# Designing an antibody Fv against ribosome-binding factor A

Target, ribosome-binding factor A from Wolinella succinogenes: MKEKSVKLQRTESLLKEVIPEALSTLSDTRLNSLGVVEVDCSKGKYHAEVYLDAPFATPEEKREILRQLRLAEGTIRDHCLSATGWFKCPRFHFNFDDSTDKANRLDAIFEQLKKERES

Starting heavy (HC) and light (LC) chains, each numbered sequentially: VH: QVQLQQSGPRLVRPSQTLSLTCAISGDSVSNTKVAWSWIRQSPSRGLEWLGRTIYNDRWRNYYAVSVKSRITVNPDTSRNQFTLQLNSVTPEDTALYYCARIQPIDYEEYYFDYWGQGTLVTVSS VL: QSALTQPASVSGSPGQSITISCTGTSSDVGGLEDVSWYQQHPDKAPKVLLYDVSKRPSGVSSRFSGSKSGNTASLTISGLQAEDQADYHCSSYVYKLGAVFGGGTKLTVL

Modelled complex:
């Protein structure tokens, strides 16, 4: 479990709220209903790993969605800047979650919460 | 050294548009590393941020929700200044108005490092 | 009401230290990791004293220091001087609201 600053966690939480809002404004129906499961800024403030959820998409559809999101990144970032009033916005790297990886992250989160309660 | 000099009328009638100007010396309104804002102060509400503009690939504005429907902050690169336009004013808009430069530090972190001298604007019949 | 609460007034004697608090009143304030502080003398524009909780811009006396704990940020003025008599404002970014200022604290030096 990587330790994150409170500022970085705040950035992740705001992006988790505002990125779905930005996606919902897109005309592309493959993109405009995607869910955001998690945002990870552990590599620093200039990059955000965005984990998406599209439970009914096939693997080929997911690959196409990722290609289209890379093309739309500028529009998505513009919305985020406008909605937050931030002066900078990280570049986004979009991913789909593996259900095993998601479960492992949840287990790591629960272990961190247990440590915080015991301290 | 950066200095902000304000100008504009001090009396505005209700329903009209309040317009103020902030002239910049020692910096450029198009400086991509800073933003330009308006703040007002009244006894009932204290200091109240109104909005700001910044040049980041294009002019980007962000306005306080309380005035968002009525406010415009416009840069003027040829005169090196920026303006506040607040439409449909009421007596509740009576305040001491400041322009200020925003020094960004990070995403949402910033402070107001240079302020204009202030302009007291009264809205009354 | 402001999302940031400050005491209306504080007082101290020359040479003493005093602390002015700034408390977030809702979960939207976000822990005050970005708080900045401004000094305002009568009939003057505010002047920045601190940003990012505890950082001083060039030219600000080391008598001014800042800290935070939980939802409360603090400005401490050590070695009080008569010219420290002024209003003091805290400010923080609040999502969807932008910059929010506390109500201000009048410091009287007795």
């Amino acid at each position: 479990m990587k330790e994150k600053s409170v500022k970085l966690q705040r950035t992740e939480s705001l992006l988790k709220e505002v990125i779905p809002e930005a996606l919902s404004t897109l005309s592309d129906t493959r993109l405009n209903s995607l869910g955001v499961v998690e945002v990870d800024c552990s590599k620093g403030k200039y990059h955000a790993e965005v984990y998406l959820d599209a439970p009914f998409a096939t693997p080929e559809e997911k690959r196409e969605i990722l290609r289209q999101l890379r093309l739309a990144e500028g529009t998505i970032r513009d919305h985020c800047l406008s909605a937050t009033g931030w002066f900078k916005c990280p570049r986004f790297h979009f991913n789909f979650d593996d259900s095993t990886d998601k479960a492992n992250r949840l287990d790591a989160i629960f272990e961190q919460l247990k440590k915080e309660r015991e301290s | 050294q950066v200095q902000l000099q304000q100008s504009g009328p001090r009396l505005v009638r209700p329903s009209q548009t309040l317009s103020l100007t902030c002239a910049i010396s020692g910096d450029s309104v198009s400086n991509t590393k800073v933003a330009w804002s308006w703040i007002r102060q009244s006894p009932s509400r204290g200091l109240e941020w109104l909005g700001r503009t910044i040049y980041n690939d294009r002019w980007r504005n962000y306005y306080a929700v309380s005035v968002k429907s009525r406010i415009t902050v416009n840069p003027d690169t040829s005169r090196n200044q920026f303006t506040l336009q607040l439409n449909s004013v009421t007596p509740e808009d009576t305040a001491l108005y400041y322009c200020a430069r925003i020094q960004p530090i990070d995403y949402e972190e910033y402070y107001f490092d240079y302020w204009g001298q202030g302009t007291l604007v009264t809205v009354s019949s | 009401q402001s999302a940031l609460t400050q005491p209306a007034s504080v007082s101290g004697s020359p040479g003493q230290s005093i602390t002015i608090s700034c408390t977030g009143t809702s979960s939207d304030v976000g822990g005050l990791e970005d708080v900045s502080w401004y000094q305002q003398h009568p009939d003057k524009a505010p002047k920045v004293l601190l940003y990012d909780v505890s950082k001083r811009p060039s030219g600000v006396s080391s008598r001014f220091s800042g800290s935070k704990s939980g939802n409360t940020a603090s400005l401490t003025i050590s070695g009080l001087q008569a010219e420290d008599q002024a209003d003091y404002h805290c400010s923080s970014y609040v999502y969807k609201l932008g910059a929010v200022f506390g109500g201000g604290t009048k410091l009287t030096v007795l």

All structures and mutation effects here are computed predictions, not measurements.

## The CDR3 loops

Variant 1 puts tryptophan in place of HC Ile102, which touches target Phe87, and glutamate in place of LC Tyr93, which hydrogen-bonds to target Thr84's backbone. Is binding impaired?

Prediction: Yes, impaired. HC Trp102 still meets Phe87, but LC Glu93 has no steady partner, and HC Tyr107 loses its backbone bond to Phe87. Either mutation could be responsible.

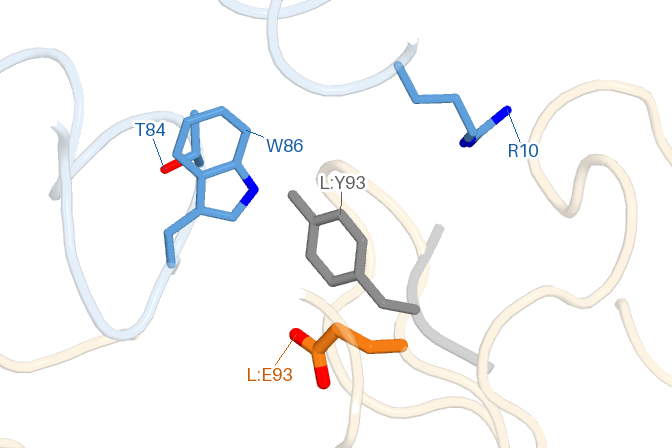
Glutamate in place of LC Tyr93 near target Arg10, Thr84 and Trp86, with the old side chain gray, the new orange and target residues blue. In every panel, a dashed line is a polar contact in that particular model; the text counts only contacts that most of the models share.

Variant 2 puts leucine in place of HC Tyr107, which contacts target Thr11, Lys45, Trp86, Phe87 and Pro90, and phenylalanine in place of LC Tyr95, which touches target Leu14, Glu17 and Thr84. Is association disrupted?

Prediction: No, it is essentially unaffected. Leucine keeps the backbone bond to target Phe87 and meets Lys45, Tyr46 and Lys88; phenylalanine touches target Arg10 and Leu14. Neither hydroxyl seems essential.

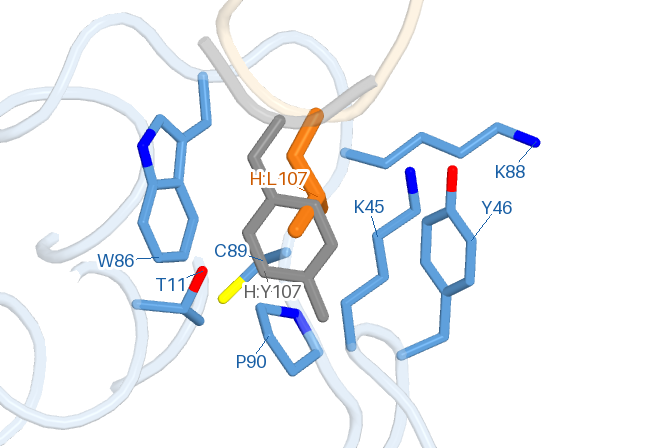
Leucine in place of HC Tyr107, with target Lys45, Tyr46 and Lys88.

Variant 3 has glutamate in place of that same HC Tyr107 and asparagine in place of LC Lys96, which pairs with target Glu17. Is this an improvement or a regression?

Prediction: A slight regression. Glutamate forms a salt bridge with target Lys45, but HC Asp106 loses its own, and LC Asn96 makes no lasting contact.

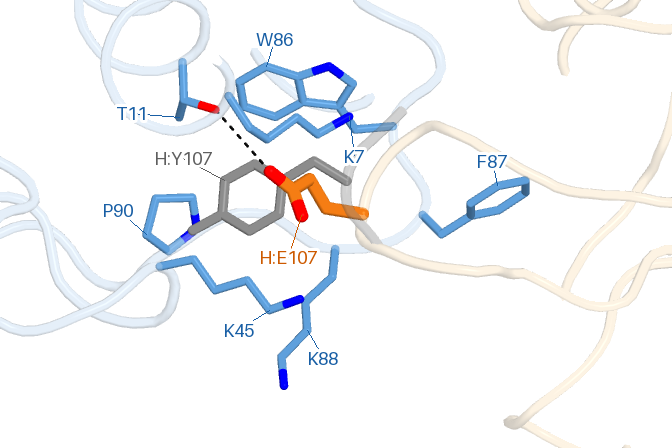
Glutamate in place of HC Tyr107, with target Thr11, Lys45 and Phe87.

Variant 4 carries glycine in place of HC Glu108, which pairs with target Arg10 and touches Trp86, and arginine in place of LC Tyr93, the partner of target Thr84. Would binding get stronger?

Prediction: No, it would stay about the same. Glycine only grazes the target, and the new arginine sits near the like-charged target Arg10. A new salt bridge from LC Glu33 to Arg10 may compensate.

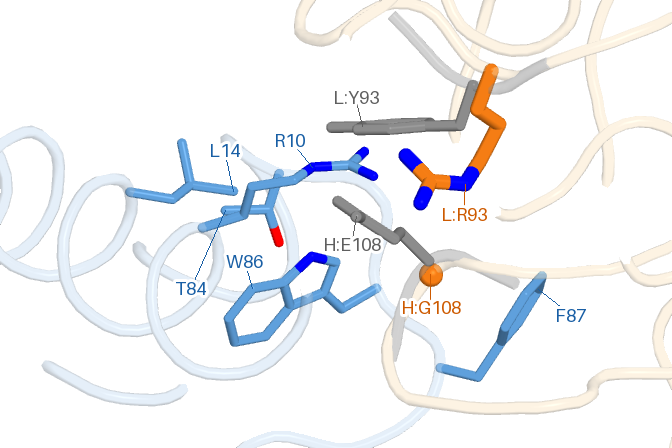
Glycine in place of HC Glu108 and arginine in place of LC Tyr93, with target Arg10, Thr84 and Trp86.

## CDR-H2 and target Phe87

Variant 5 puts phenylalanine in place of HC Ile54, which rests against target Phe87. Does this disrupt association?

Prediction: No, association is about unchanged. The ring also meets Phe87, so the extra bulk appears tolerated but unrewarded.

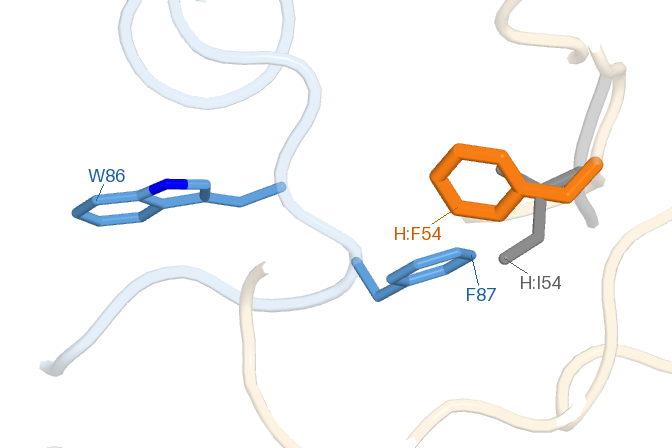
Phenylalanine in place of HC Ile54, with target Trp86 and Phe87.

Variant 6 has valine in place of HC Asn56 and histidine in place of LC Gly30; the originals just brush target Phe87 and Arg10, respectively. Is binding impaired?

Prediction: Yes, impaired. Neither new side chain gains a firm contact. HC Arg52 and Ile102 lose their packing against target Phe87, and HC Asp57 nears target Asp78, suggesting poorer fit and some repulsion.

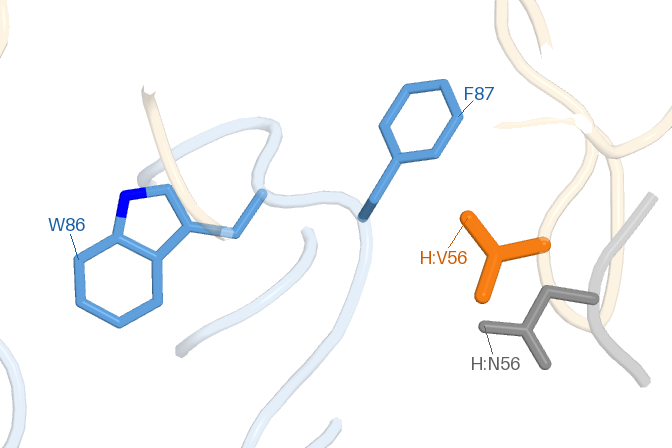
Valine in place of HC Asn56, with target Trp86 and Phe87.

## Charged residues on the target's helices

Variant 7 puts tyrosine in place of HC Glu109, which lies against target Lys7 and forms a salt bridge with it. Is this an improvement or a regression over the starting design?

Prediction: An improvement, making this the best design so far. Tyrosine gives up the salt bridge but keeps the packing. Its ring may cover the lysine's hydrocarbon stem, which can be worth more than an exposed charge pair.

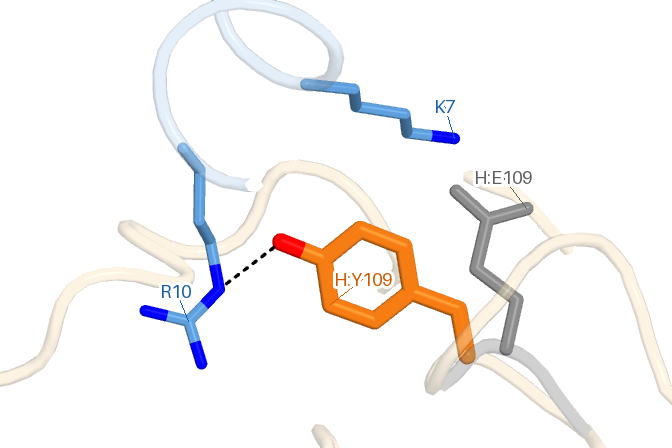
Tyrosine in place of HC Glu109, with target Lys7 and Arg10.

Variant 8 adds histidine in place of HC Arg60, which pairs with target Asp78 and touches Leu81, and leucine in place of LC Tyr93, still bonded to target Thr84. Would binding strengthen?

Prediction: No, it would weaken greatly. Histidine scarcely reaches target Asp78, and leucine only skims target Arg10. Losing both polar links probably hurts, though their shares cannot be separated.

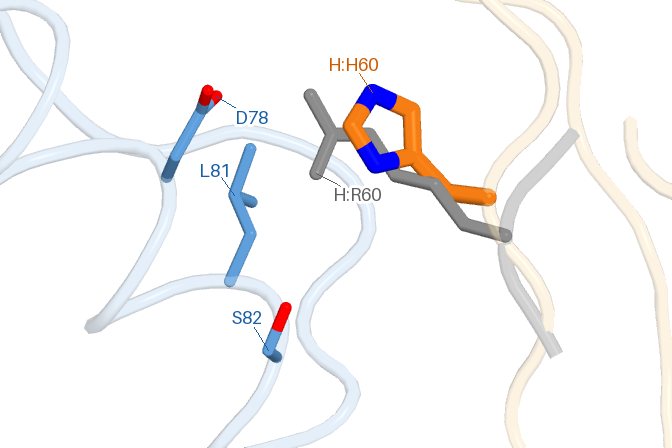
Histidine in place of HC Arg60, with target Asp78, Leu81 and Ser82.

## The CDR-H3 tip and its surroundings

Variant 9 revisits leucine in place of HC Tyr107 and phenylalanine in place of LC Tyr95, now alongside HC Tyr109. Tyr107 contacts target Thr11, Lys45 and the Trp86–Pro90 loop; Tyr95 touches target Leu14, Glu17 and Thr84. Is binding impaired?

Prediction: Not at all; it is enhanced, and both mutations carry forward. Leucine holds target Lys45 and the loop, while phenylalanine retains target Leu14 and Thr84. The contacts do not explain the gain, but this pair is neutral in variant 2, so its effect apparently depends on HC Tyr109.

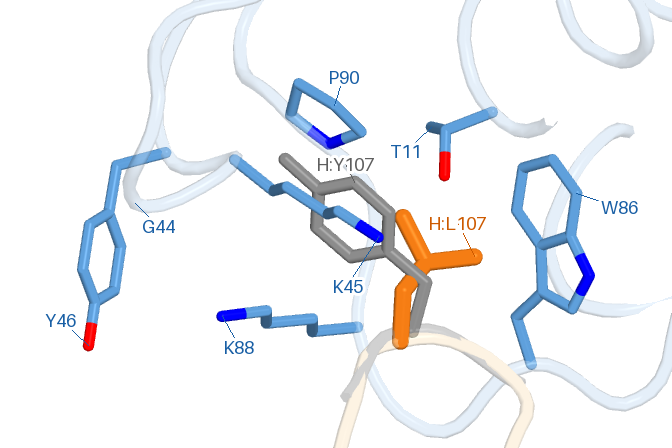
Leucine in place of HC Tyr107, with target Lys45, Trp86, Lys88 and Pro90.

Variant 10 puts phenylalanine in place of both HC Leu107, which holds target Lys45 and that loop, and LC Lys96, now paired with target Glu21. Is association disrupted?

Prediction: Yes, it is disrupted. HC Phe107 additionally reaches target Thr11 and Tyr46, but LC Phe96 merely grazes target Ala83. Lost salt bridges at LC 96 and HC Glu108 may outweigh the added packing.

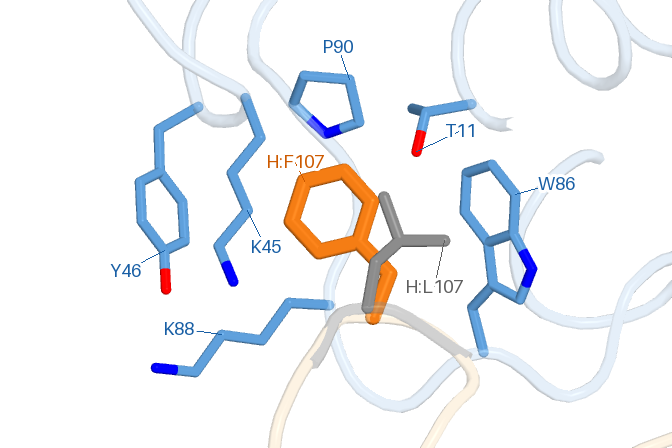
Phenylalanine in place of HC Leu107, with target Thr11, Tyr46 and Trp86.

Variant 11 has proline in place of HC Glu108, which contacts target Arg10 and Trp86, and tyrosine in place of LC Phe95, which touches target Leu14 and Thr84. Is it an improvement or a regression over the best design so far?

Prediction: A regression. Proline meets target Leu14 and Trp86 without the Arg10 salt bridge, and tyrosine adds target Glu17. HC Leu107 loses its backbone bond to target Phe87, so the rigid proline may distort CDR-H3.

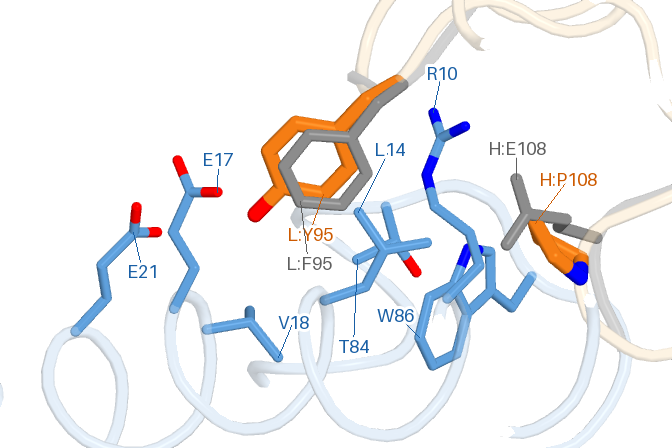
Tyrosine in place of LC Phe95 and proline in place of HC Glu108, with target Leu14, Glu17 and Trp86.

Variant 12 carries tryptophan in place of HC Ile54, beside target Phe87, and tyrosine in place of HC Asp106, which pairs with target Lys45. Would binding get stronger?

Prediction: No, it would weaken instead. Each new residue hydrogen-bonds to the backbone of the same partner, but the Lys45 salt bridge disappears, as does HC Tyr109's bond to target Arg10. Lost charge or excess bulk could be the cause.

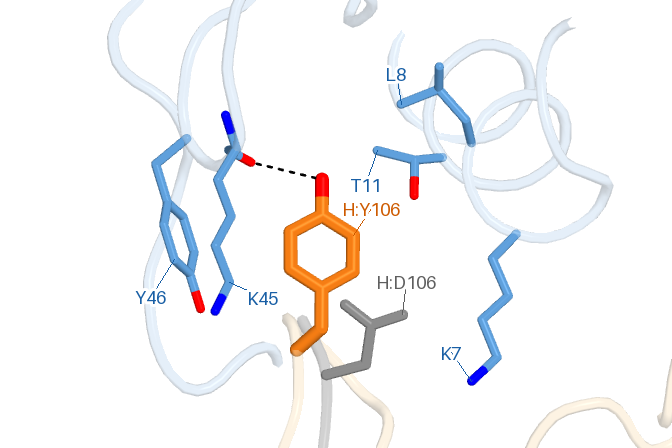
Tyrosine in place of HC Asp106, with target Lys45 and Tyr46.

Variant 13 combines phenylalanine in place of HC Leu107, against target Lys45 and the Trp86–Pro90 loop, with methionine in place of LC Ala99, which has no steady target contact. Is binding impaired?

Prediction: No, it is preserved, and the best design so far stands. Phenylalanine trades target Trp86 for Tyr46 and Cys89, while methionine finds no partner. This points toward the LC Lys96 mutation as the likelier liability in variant 10.

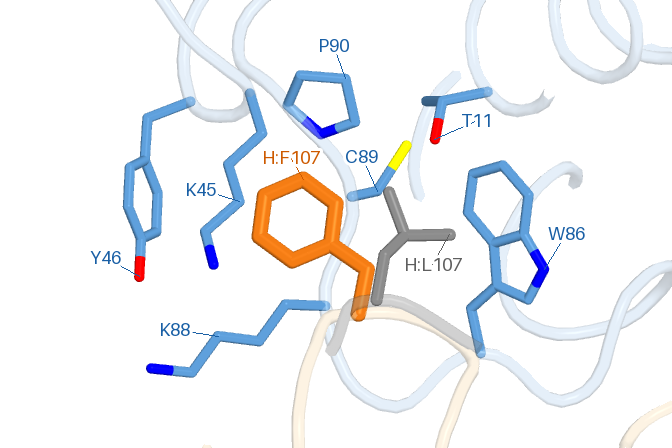
Phenylalanine in place of HC Leu107, with target Tyr46, Cys89 and Pro90.

Variant 14 puts tyrosine in place of both HC Glu108, which contacts target Arg10 and Trp86, and LC Glu33, which touches target Val6 and Lys7. Does this disrupt association?

Prediction: No, association is promoted, and both mutations are kept. HC Tyr108 lies against target Arg10, Leu14 and Trp86 and hydrogen-bonds to Thr11, while LC Tyr33 adds Arg10 to its contacts. Broader coverage of this helix plausibly repays the lost salt bridge, though neither mutation is tested alone.

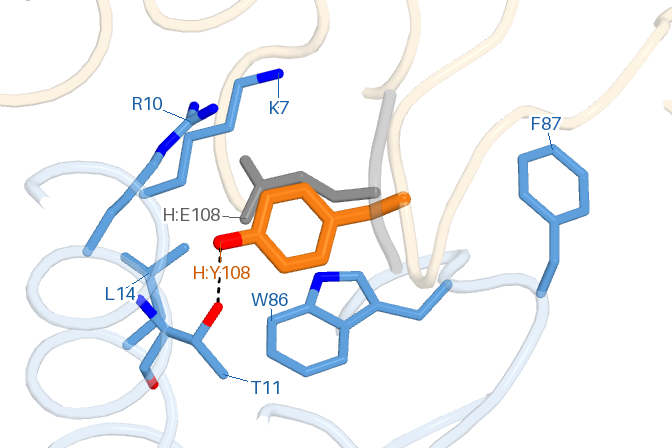
Tyrosine in place of HC Glu108, with target Arg10, Thr11, Leu14 and Trp86.

## The whole interface

Variant 14 is the overall best, predicted to bind far better than the start. It carries HC Leu107, Tyr108 and Tyr109 with LC Tyr33 and Phe95.

Final sequence: VH: QVQLQQSGPRLVRPSQTLSLTCAISGDSVSNTKVAWSWIRQSPSRGLEWLGRTIYNDRWRNYYAVSVKSRITVNPDTSRNQFTLQLNSVTPEDTALYYCARIQPIDLYYYYFDYWGQGTLVTVSS VL: QSALTQPASVSGSPGQSITISCTGTSSDVGGLYDVSWYQQHPDKAPKVLLYDVSKRPSGVSSRFSGSKSGNTASLTISGLQAEDQADYHCSSYVFKLGAVFGGGTKLTVL

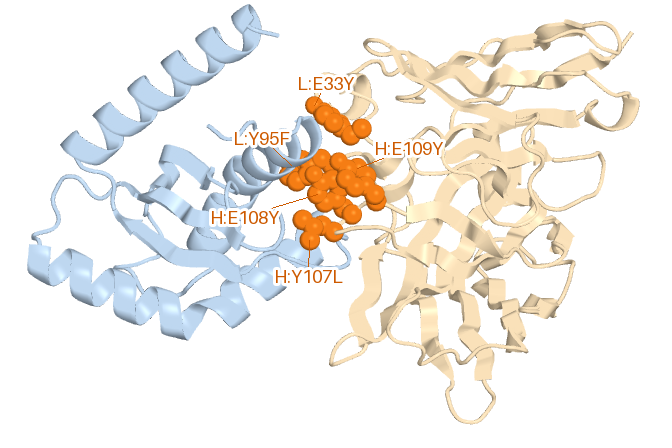
The final complex, with the target pale blue, the binder pale orange and side chains that differ from the start as orange spheres.

The predictions favor tyrosines over glutamates at HC 108, HC 109 and LC 33, covering the target's Val6–Leu14 helical stretch despite its positive charges. With HC Tyr109 present, they also favor the nonpolar pair of HC Leu107 and LC Phe95. Target Phe87 sits against HC Ile102, Pro104 and Tyr110, with its backbone bonded to HC 107.

Elsewhere, the predictions favor keeping complementary charges: HC Arg58 and Arg60 for target Asp78, HC Asp106 for target Lys45, and LC Lys96 for target Glu17 or Glu21. They caution against proline at HC 108, glutamate or leucine at LC 93, and changes that loosen the hold on target Phe87, although each warning comes from paired mutations.